An arginine projects from a helix of the winged helix-turn-helix transcriptional regulator of Nocardia cyriacigeorgica, at the end of a strip of mostly nonpolar side chains. That strip was the site addressed by a 75-residue minibinder and a ranked series of its variants. All structures and outcomes here were computed, and no binding was measured.

Target sequence: MSRDAGGFELPLRMLAAFRAAIDEVHADLAEHGHPDLRPMHGFLFQAIARSGPQGCTAADLGRALGISKQAAGKHIDNLERLGYLRRGHDPADARRKVYTLSDRGVEMLDRSAATFDRIHARWAAALGAERMAALEADLRTLAPGELFRMDTPSWFGP

Starting binder sequence: SEDEERFFRMIFSLLAGATARIVKNRGPEEPLAKKALEAMLAASRAMKDPDSTPDEVSRALSEAMDALLEALEDR

Structure prediction before any mutation:
């Protein structure tokens, strides 16, 4: 019977669906030149991309993600070493280091987005477009918070 | 890191609750309940071992999740 796990089954099924999507994205990324990325990096890339061509500082990234400037700096150092970020300076203040996505970082984001779109299309085909839309609406109702903060009981936050 | 440890503990808690419930309902010697319990014990050991890498912990948790999903698909 599907109730053997009691109320644990629903969150377990939600986690399984999430894992299935993330595993497919990361498998595709690994096959296409991005084997060193972790789920945490996705939040960083999205925050940096949203800053636009002027880039962001470690302090900006820390505020956006709800982590300290020092924690953001360590993530930045790692991603820069891996070739995903470009370092520059603020035109208005040359002492301020700013970071933008490298061509590799942009290519990685474009690839992951394409894979998420394929997953969405496949799931919509399996469920039907109306049922998929209803599922998304129900999830918004059940979990109405912000999607991109790391300072909630987050995947990686204190 | 502390961030990763918190995430792993959250996942572990969910999986442990599901496993405990399945063991209670089916008995500890039912083959899939036993498999899930053994996978959870392995995940617990990986999380407690200071030499475990994040990849090793993640793999152990993923295997425990697979065992639970298999059990839930069985009658």
């Amino acid at each position: 019977m599907s109730r053997d796990a009691g109320g644990f089954e629903l969150p377990l099924r939600m986690l399984a669906a999430f894992r299935a999507a993330i595993d497919e994205v990361h498998a595709d990324l690994a096959e296409h030149g991005h084997p060193d990325l972790r789920p945490m990096h996705g939040f960083l890339f999205q925050a940096i991309a949203r800053s636009g061509p002027q880039g962001c500082t470690a302090a900006d990234l820390g505020r956006a993600l709800g982590i300290s400037k020092q924690a953001a700096g360590k993530h930045i150092d790692n991603l820069e070493r891996l070739g995903y970020l470009r370092r520059g300076h603020d035109p208005a203040d040359a002492r301020r280091k700013v970071y933008t996505l490298s061509d590799r970082g942009v290519e990685m984001l474009d690839r992951s987005a394409a894979t998420f779109d394929r997953i969405h299309a496949r799931w919509a085909a399996a469920l039907g477009a109306e049922r998929m839309a209803a599922l998304e609406a129900d999830l918004r109702t059940l979990a109405p918070g912000e999607l991109f903060r790391m300072d909630t009981p987050s995947w990686f936050g204190p | 890191s502390e961030d990763e440890e918190r995430f792993f503990r959250m996942i572990f808690s969910l999986l442990a609750g599901a496993t405990a419930r399945i063991v209670k309902n089916r008995g500890p010697e039912e083959p899939l309940a036993k498999k899930a319990l053994e996978a959870m014990l392995a995940a617990s050991r990986a999380m407690k071992d200071p030499d475990s890498t994040p990849d090793e912990v993640s793999r152990a948790l993923s295997e425990a999740m697979d065992a639970l999903l298999e059990a839930l698909e069985d009658r």

In the starting model, the arginine, target R19, met S62, M65 and D66 of binder helix 3. Binder M65 and L69 covered target L12 and A16, while I11, L14 and A18 of helix 1 lay along target L15, P11 and F8. Each round was compared with the parent sequence, meaning the best design up to that point.

## Round 1: positions 54 and 65

P54->K with M65->Q was computed to be unfavorable. In helix 3, P54 had only grazed target R38, whereas M65 had rested against target L12, L15, A16 and R19. The variant could not be placed reliably on the target. A polar amide on that largely nonpolar surface was a plausible cause, although the swaps were not separated. Neither was kept.

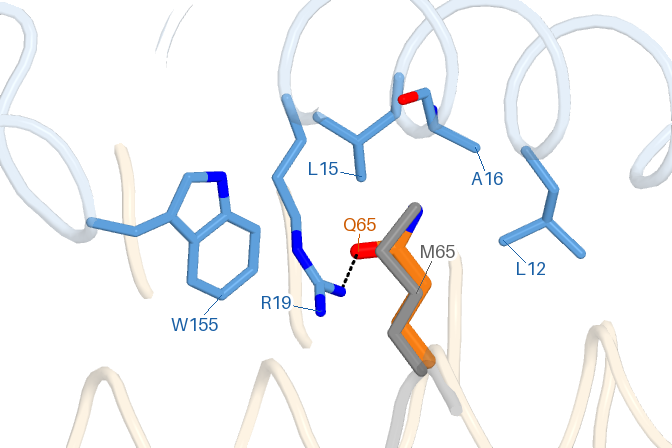
M65->Q beside target L12, L15, A16 and R19, with the old side chain gray, the new one orange and target residues blue. Dashes in these pictures mark polar contacts in a single prediction; only those that persist from model to model count as bonds in the text.

## Round 2: position 4

E4->D was computed to be neutral. The helix 1 glutamate had formed a salt bridge with target R38, which the shorter aspartate scarcely reached. Binder D3 gained a hydrogen bond to target H75, so the bridge was perhaps either compensated or of little value. The parent sequence stood.

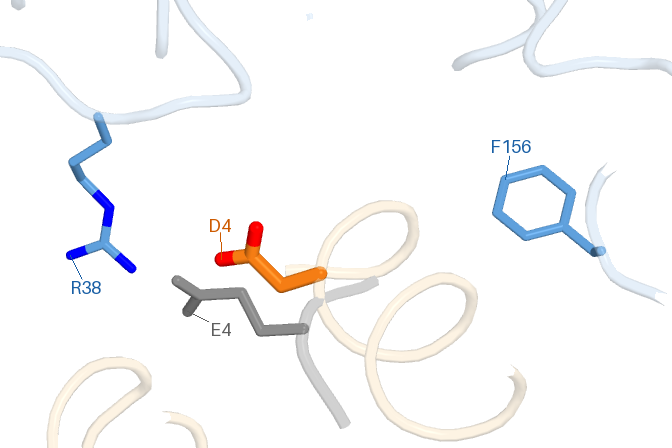
E4->D with target R38 and F156.

## Round 3: positions 62 and 72

Together, S62->K and L72->R were computed to be strongly unfavorable. Binder S62 had hydrogen bonded to target R19, and L72, farther along helix 3, had leaned on target E9. No dependable binding geometry emerged, and the pair was dropped. Lysine may have been repelled by R19, but the arginine at position 72 could also have contributed.

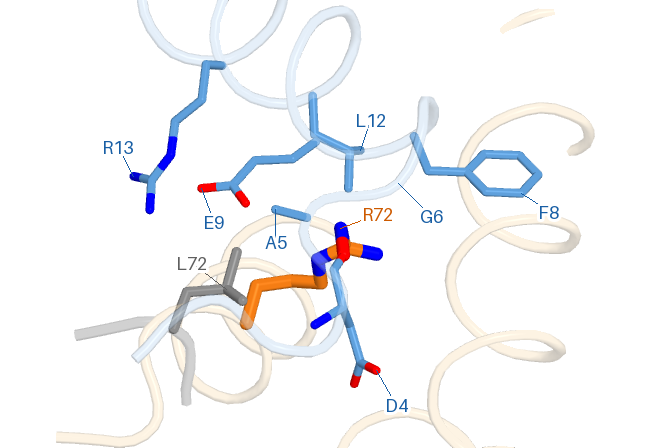
L72->R among target A5, E9, L12 and R13.

## Round 4: position 72

On its own, L72->I was computed to make little difference. Isoleucine kept the contact with target E9 and added target A5, while binder L69 lost its packing against target A16. The branched side chain seemed to redistribute contact without improving it, and was not adopted in this round.

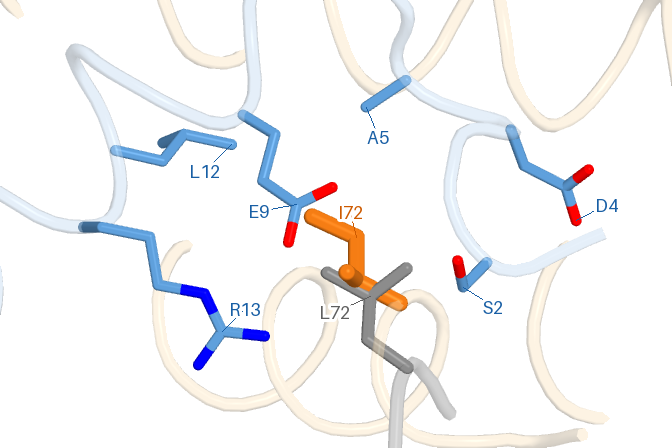
L72->I near target A5, E9, L12 and R13.

## Round 5: positions 14 and 65

The combination of L14->Y and M65->Q was computed to be highly unfavorable. Binder L14 had sat on target F8 and P11, and M65 on the adjoining surface around target L12 and L15. The variant had no trustworthy placement and was discarded. It fared worse than the other M65->Q variant, suggesting that the larger, more polar tyrosine carried a cost of its own.

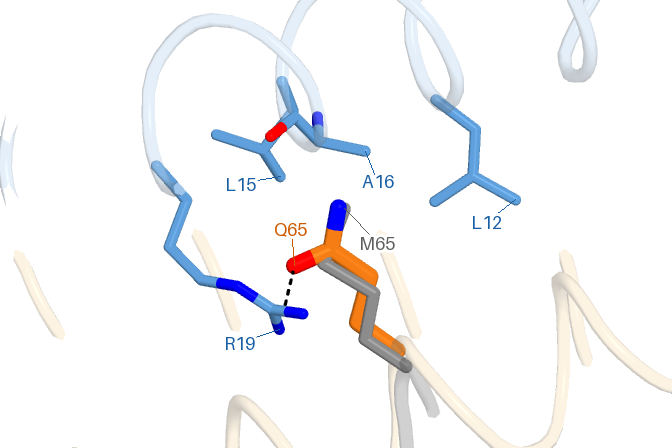
M65->Q against target L12, L15, A16 and R19.

## Round 6: positions 62 and 72

S62->Y plus L72->W was computed to be strongly unfavorable. Aromatic rings replaced both the serine bonded to target R19 and the leucine on target E9, and the complex became too uncertain to read. Crowding at either site could explain this. As in round 3, both positions had grown at once, so the blame could not be divided. The parent sequence was retained.

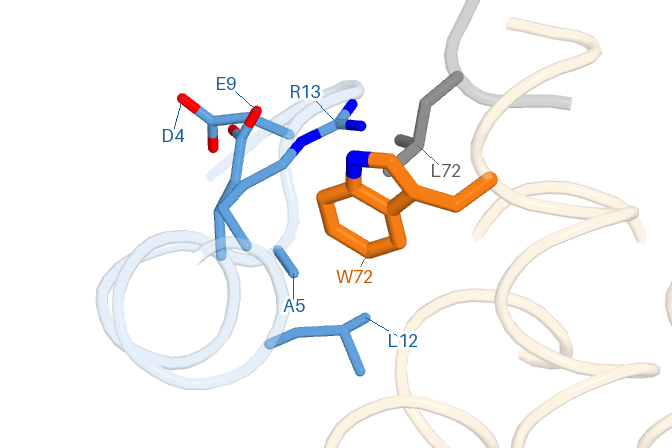
L72->W with target D4, A5, E9, L12 and R13.

## Round 7: position 66

The single swap D66->G was computed to be unfavorable and was not kept. It removed the carboxylate that had paired with target R19, leaving no reliable model of the complex. The lost salt bridge was a likely reason, though glycine's flexibility may also have weakened helix 3.

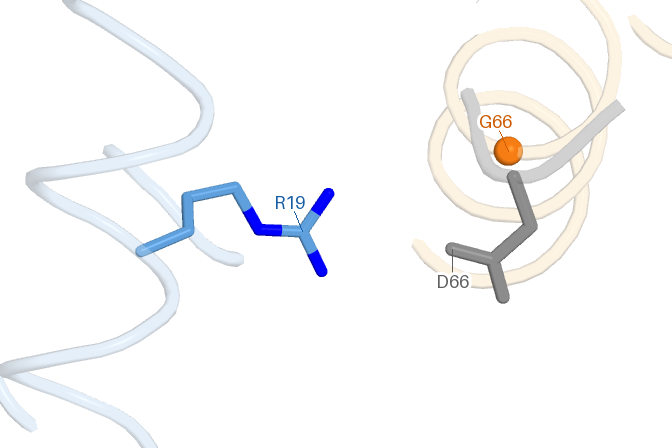
D66->G next to target R19.

## Round 8: positions 26 and 66

R26->L and D66->E were computed to be unfavorable as a pair. Both original residues had made salt bridges, R26 with target D4 and D66 with target R19. Leucine removed a charge, while glutamate kept one on a longer side chain that may have suited R19 less well. The binder's position was too uncertain to show which mattered, and both were set aside.

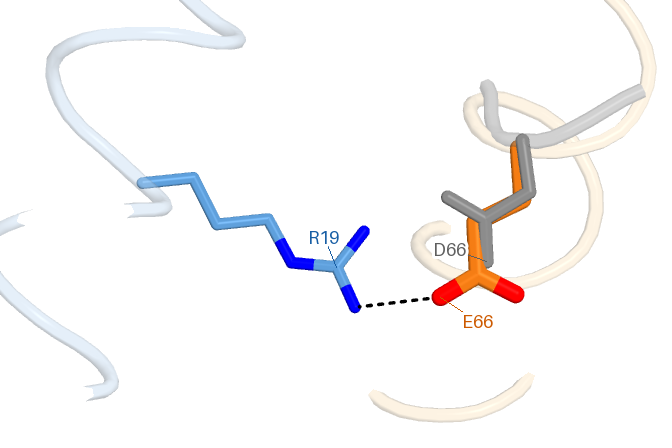
D66->E next to target R19.

## Round 9: position 6

The effect of R6->F was computed to be negligible. Neither side chain held a consistent contact with the target from this spot early in helix 1, which probably explained why so large a chemical change mattered so little. Arginine stayed.

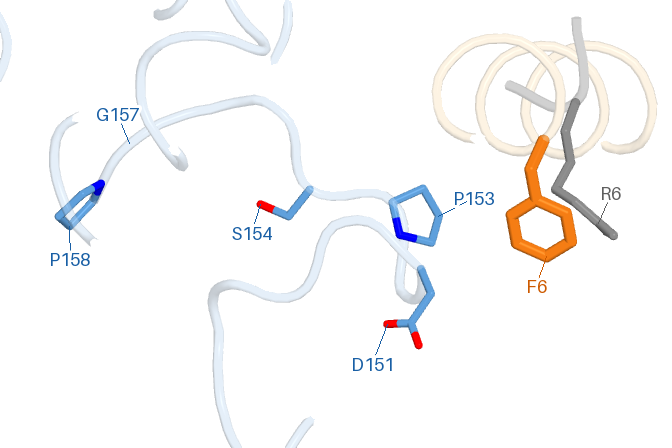
R6->F with target D151, P153, S154, G157 and P158.

## Round 10: position 26

R26->P was computed to be neutral. At the end of helix 1, the salt bridge to target D4 gave way to packing against target R3, which binder I22 and E30 also reached. Binder R21 gained target F8, and N25 lost its hydrogen bond to the target D4 backbone. The bridge therefore appeared replaceable, but the parent sequence was unchanged.

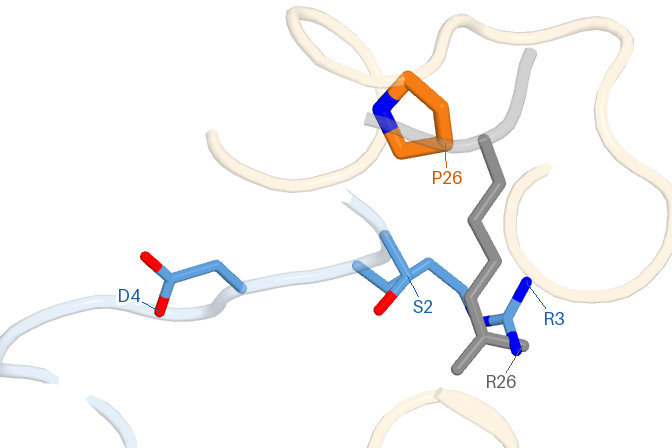
R26->P beside target S2, R3 and D4.

## Round 11: position 10

M10->P was computed to be favorable, and it entered the parent sequence. Methionine had only brushed target S154, and proline made no lasting contact. Elsewhere, binder R21, L68 and L72 gained packing on target F8, L12 and A5 respectively, while binder E4 lost its bridge to target R38. Proline usually disturbs a helix, and here it may have adjusted helix 1 and the seating of the binder. Its own contacts did not explain the gain.

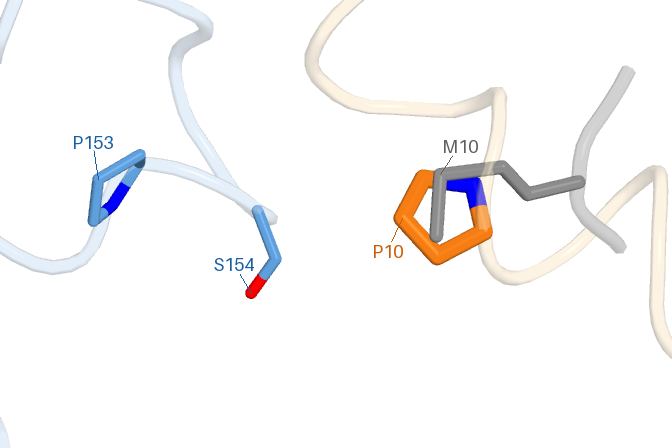
M10->P near target P153 and S154.

## Round 12: positions 6 and 54

R6->V with P54->D was computed to have no clear effect. Valine settled against target F156, which arginine had merely skimmed, and aspartate turned packing on target R38 into a salt bridge. Binder M65 gained target L12 and binder R75 paired with target E9, while L72 lost target A5. The added salt bridges brought no net advantage, and neither swap was carried forward.

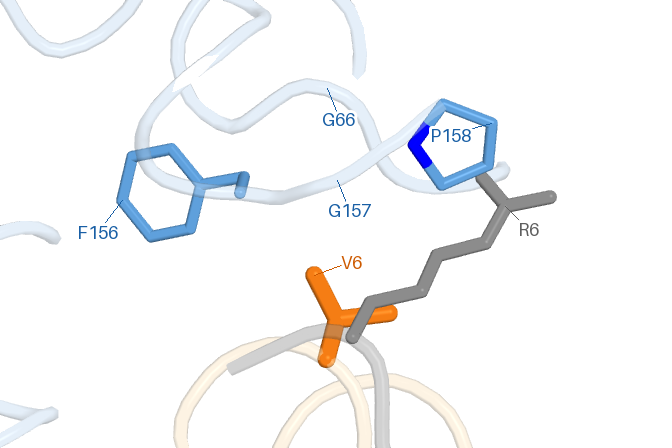
R6->V with target G66, F156, G157 and P158.

## Round 13: positions 11 and 14

Combining I11->L with L14->T was computed to be unfavorable. Position 11 still touched target L15. Threonine at 14 kept target P11 and L15 but no longer reached F8, and binder R26 came away from target D4. A smaller, polar side chain probably covered the F8 ring poorly, although the changed shape at 11 could not be excluded. Both were rejected.

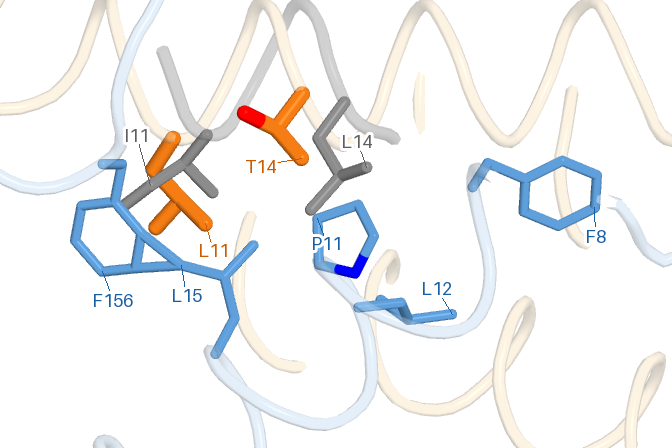
L14->T and I11->L facing target F8, P11, L12 and L15.

## Round 14: position 72

L72->I, now in the presence of P10, was computed to be neutral once more. Leucine and isoleucine both lay against target A5 and E9, and no other contact changed. The two seemed interchangeable in this setting, so the parent sequence remained as it was.

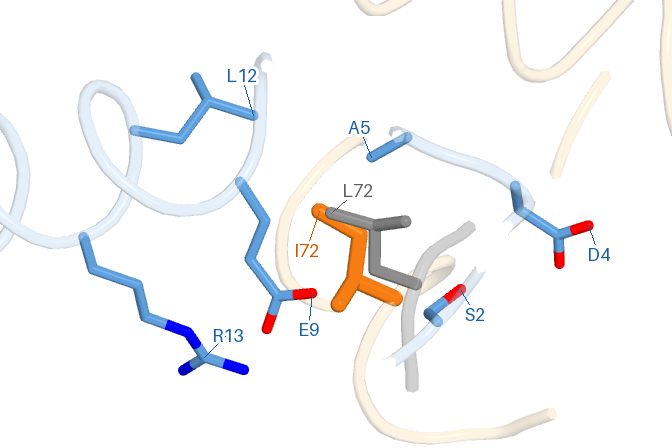
L72->I alongside target A5, E9, L12 and R13.

## Round 15: positions 65 and 73

M65->L and E73->D were jointly computed to be favorable, and both were carried forward. Leucine occupied methionine's place on target L15, A16 and R19, and aspartate preserved the salt bridge to target R13. Binder A18 gained target L12, and E4 recovered its bridge to target R38. The shorter, less flexible side chains may have held the same partners more snugly, but neither swap was tested alone.

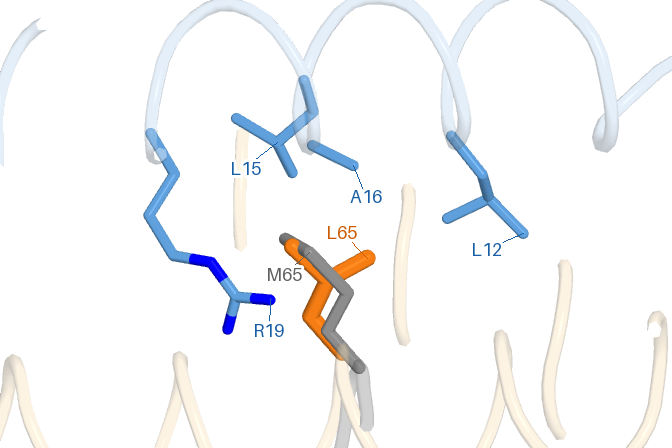
M65->L against target L12, L15, A16 and R19.

## Round 16: positions 21 and 55

The pair R21->W and D55->E was computed to be neutral and was not retained. Tryptophan spread from target A5 and F8 onto D4 and G6, but binder I22, N25 and R26 all lost contacts with target D4. The ring apparently gained ground at its neighbors' expense. Either acid at position 55 made only glancing contact with target R38.

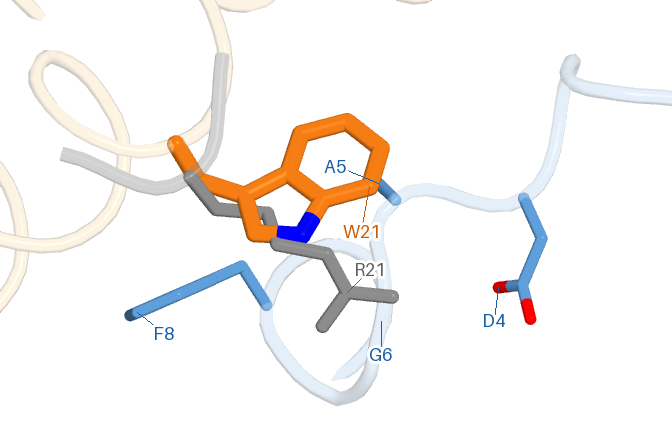
R21->W with target D4, A5, G6 and F8.

## Round 17: positions 6 and 15

R6->V together with L15->W was computed to be strongly unfavorable. Position 6 remained at the fringe of the loop around target F156, while tryptophan pressed on target L15, which the binder's leucine had hardly touched. Binder D3 lost target I67 and H75, and R21 lost target F8, although N25 gained a hydrogen bond to the target R3 backbone. Since R6->V had been tolerated in round 12, the likelier cause was tryptophan displacing helix 1. Both were dropped.

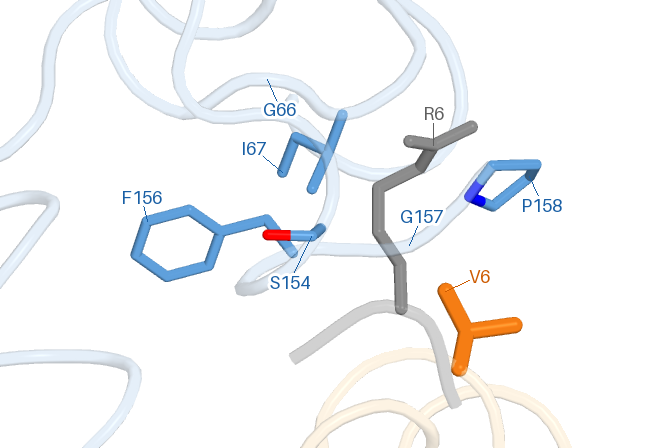
R6->V near target G66, I67, F156, G157 and P158.

## Round 18: positions 6 and 7

R6->M with F7->L was computed to be about even with the parent sequence, which stood. Phenylalanine had nestled against target M40, F43 and F156, whereas leucine only skirted W155 and F156. Methionine reached target D151, binder N25 gained packing on target D4, and P54 lost target R38. Either the new contacts offset the missing ring, or it mattered less than its packing implied.

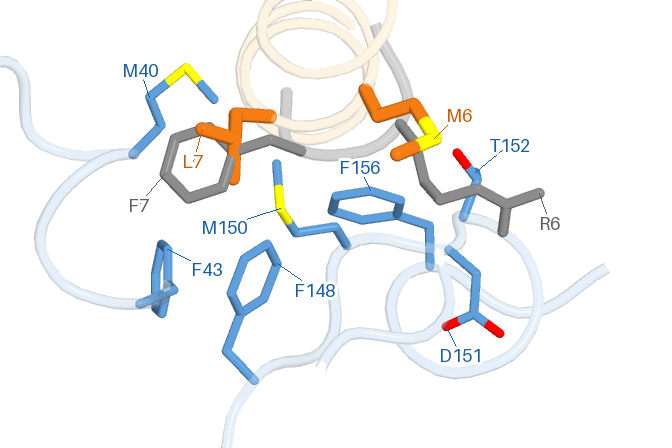
R6->M and F7->L among target M40, F43, D151 and F156.

## Round 19: positions 3 and 72

D3->L and L72->I were computed to be favorable in combination, and both were kept. Binder D3 had touched target I67 and hydrogen bonded to H75; leucine instead lay against target M40, L44 and H75. Neighboring E2 took up target I67 and hydrogen bonded to S68. Isoleucine kept target E9 and added A5. The E4 salt bridge and P54 packing at target R38 were lost, as was binder L69's contact with target A16.

L72->I alone had twice been neutral, so the gain most likely came from putting a nonpolar side chain beside target M40 and L44, though those comparisons had used earlier parent sequences.

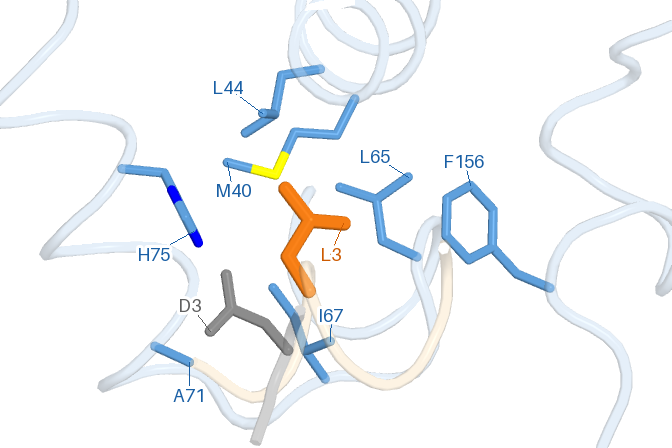
D3->L with target M40, L44, I67 and H75.

## The resulting design and the site

The round 19 variant was the best overall, and was computed to be far more favorable than the start, with a confidently predicted interface. It carried D3->L, M10->P, M65->L, L72->I and E73->D.

Final binder sequence: SELEERFFRPIFSLLAGATARIVKNRGPEEPLAKKALEAMLAASRAMKDPDSTPDEVSRALSEALDALLEAIDDR

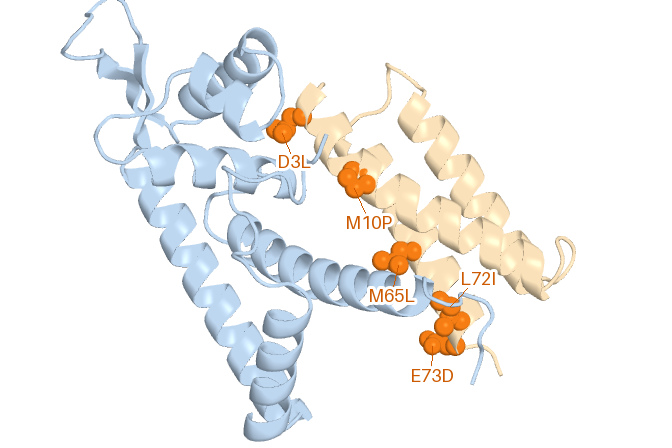
The whole final complex, with the target pale blue, the binder pale orange and side chains that differ from the start as orange spheres.

The predictions favored a nonpolar core of moderate size over target F8, P11, L12, L15 and A16, supplied by binder I11, L14, A18, L65 and L68. Beside it, they favored a small hydrogen-bonding residue at 62 and aspartate at 66 for target R19, with an acid at 73 facing target R13. At the start of helix 1, the preferred design offered leucine at 3 to target M40 and L44, while proline at 10 appeared to help indirectly. Position 72 accepted leucine or isoleucine, and positions 4, 6, 7, 21 and 26 each tolerated some change. Salt bridges to target R38 seemed dispensable.

The predictions argued against glycine at 66. They also disfavored variants with polar residues at 14 or 65, tryptophan at 15, larger side chains at 62 and 72, or leucine at 26 with glutamate at 66, though each of those warnings rested on paired swaps.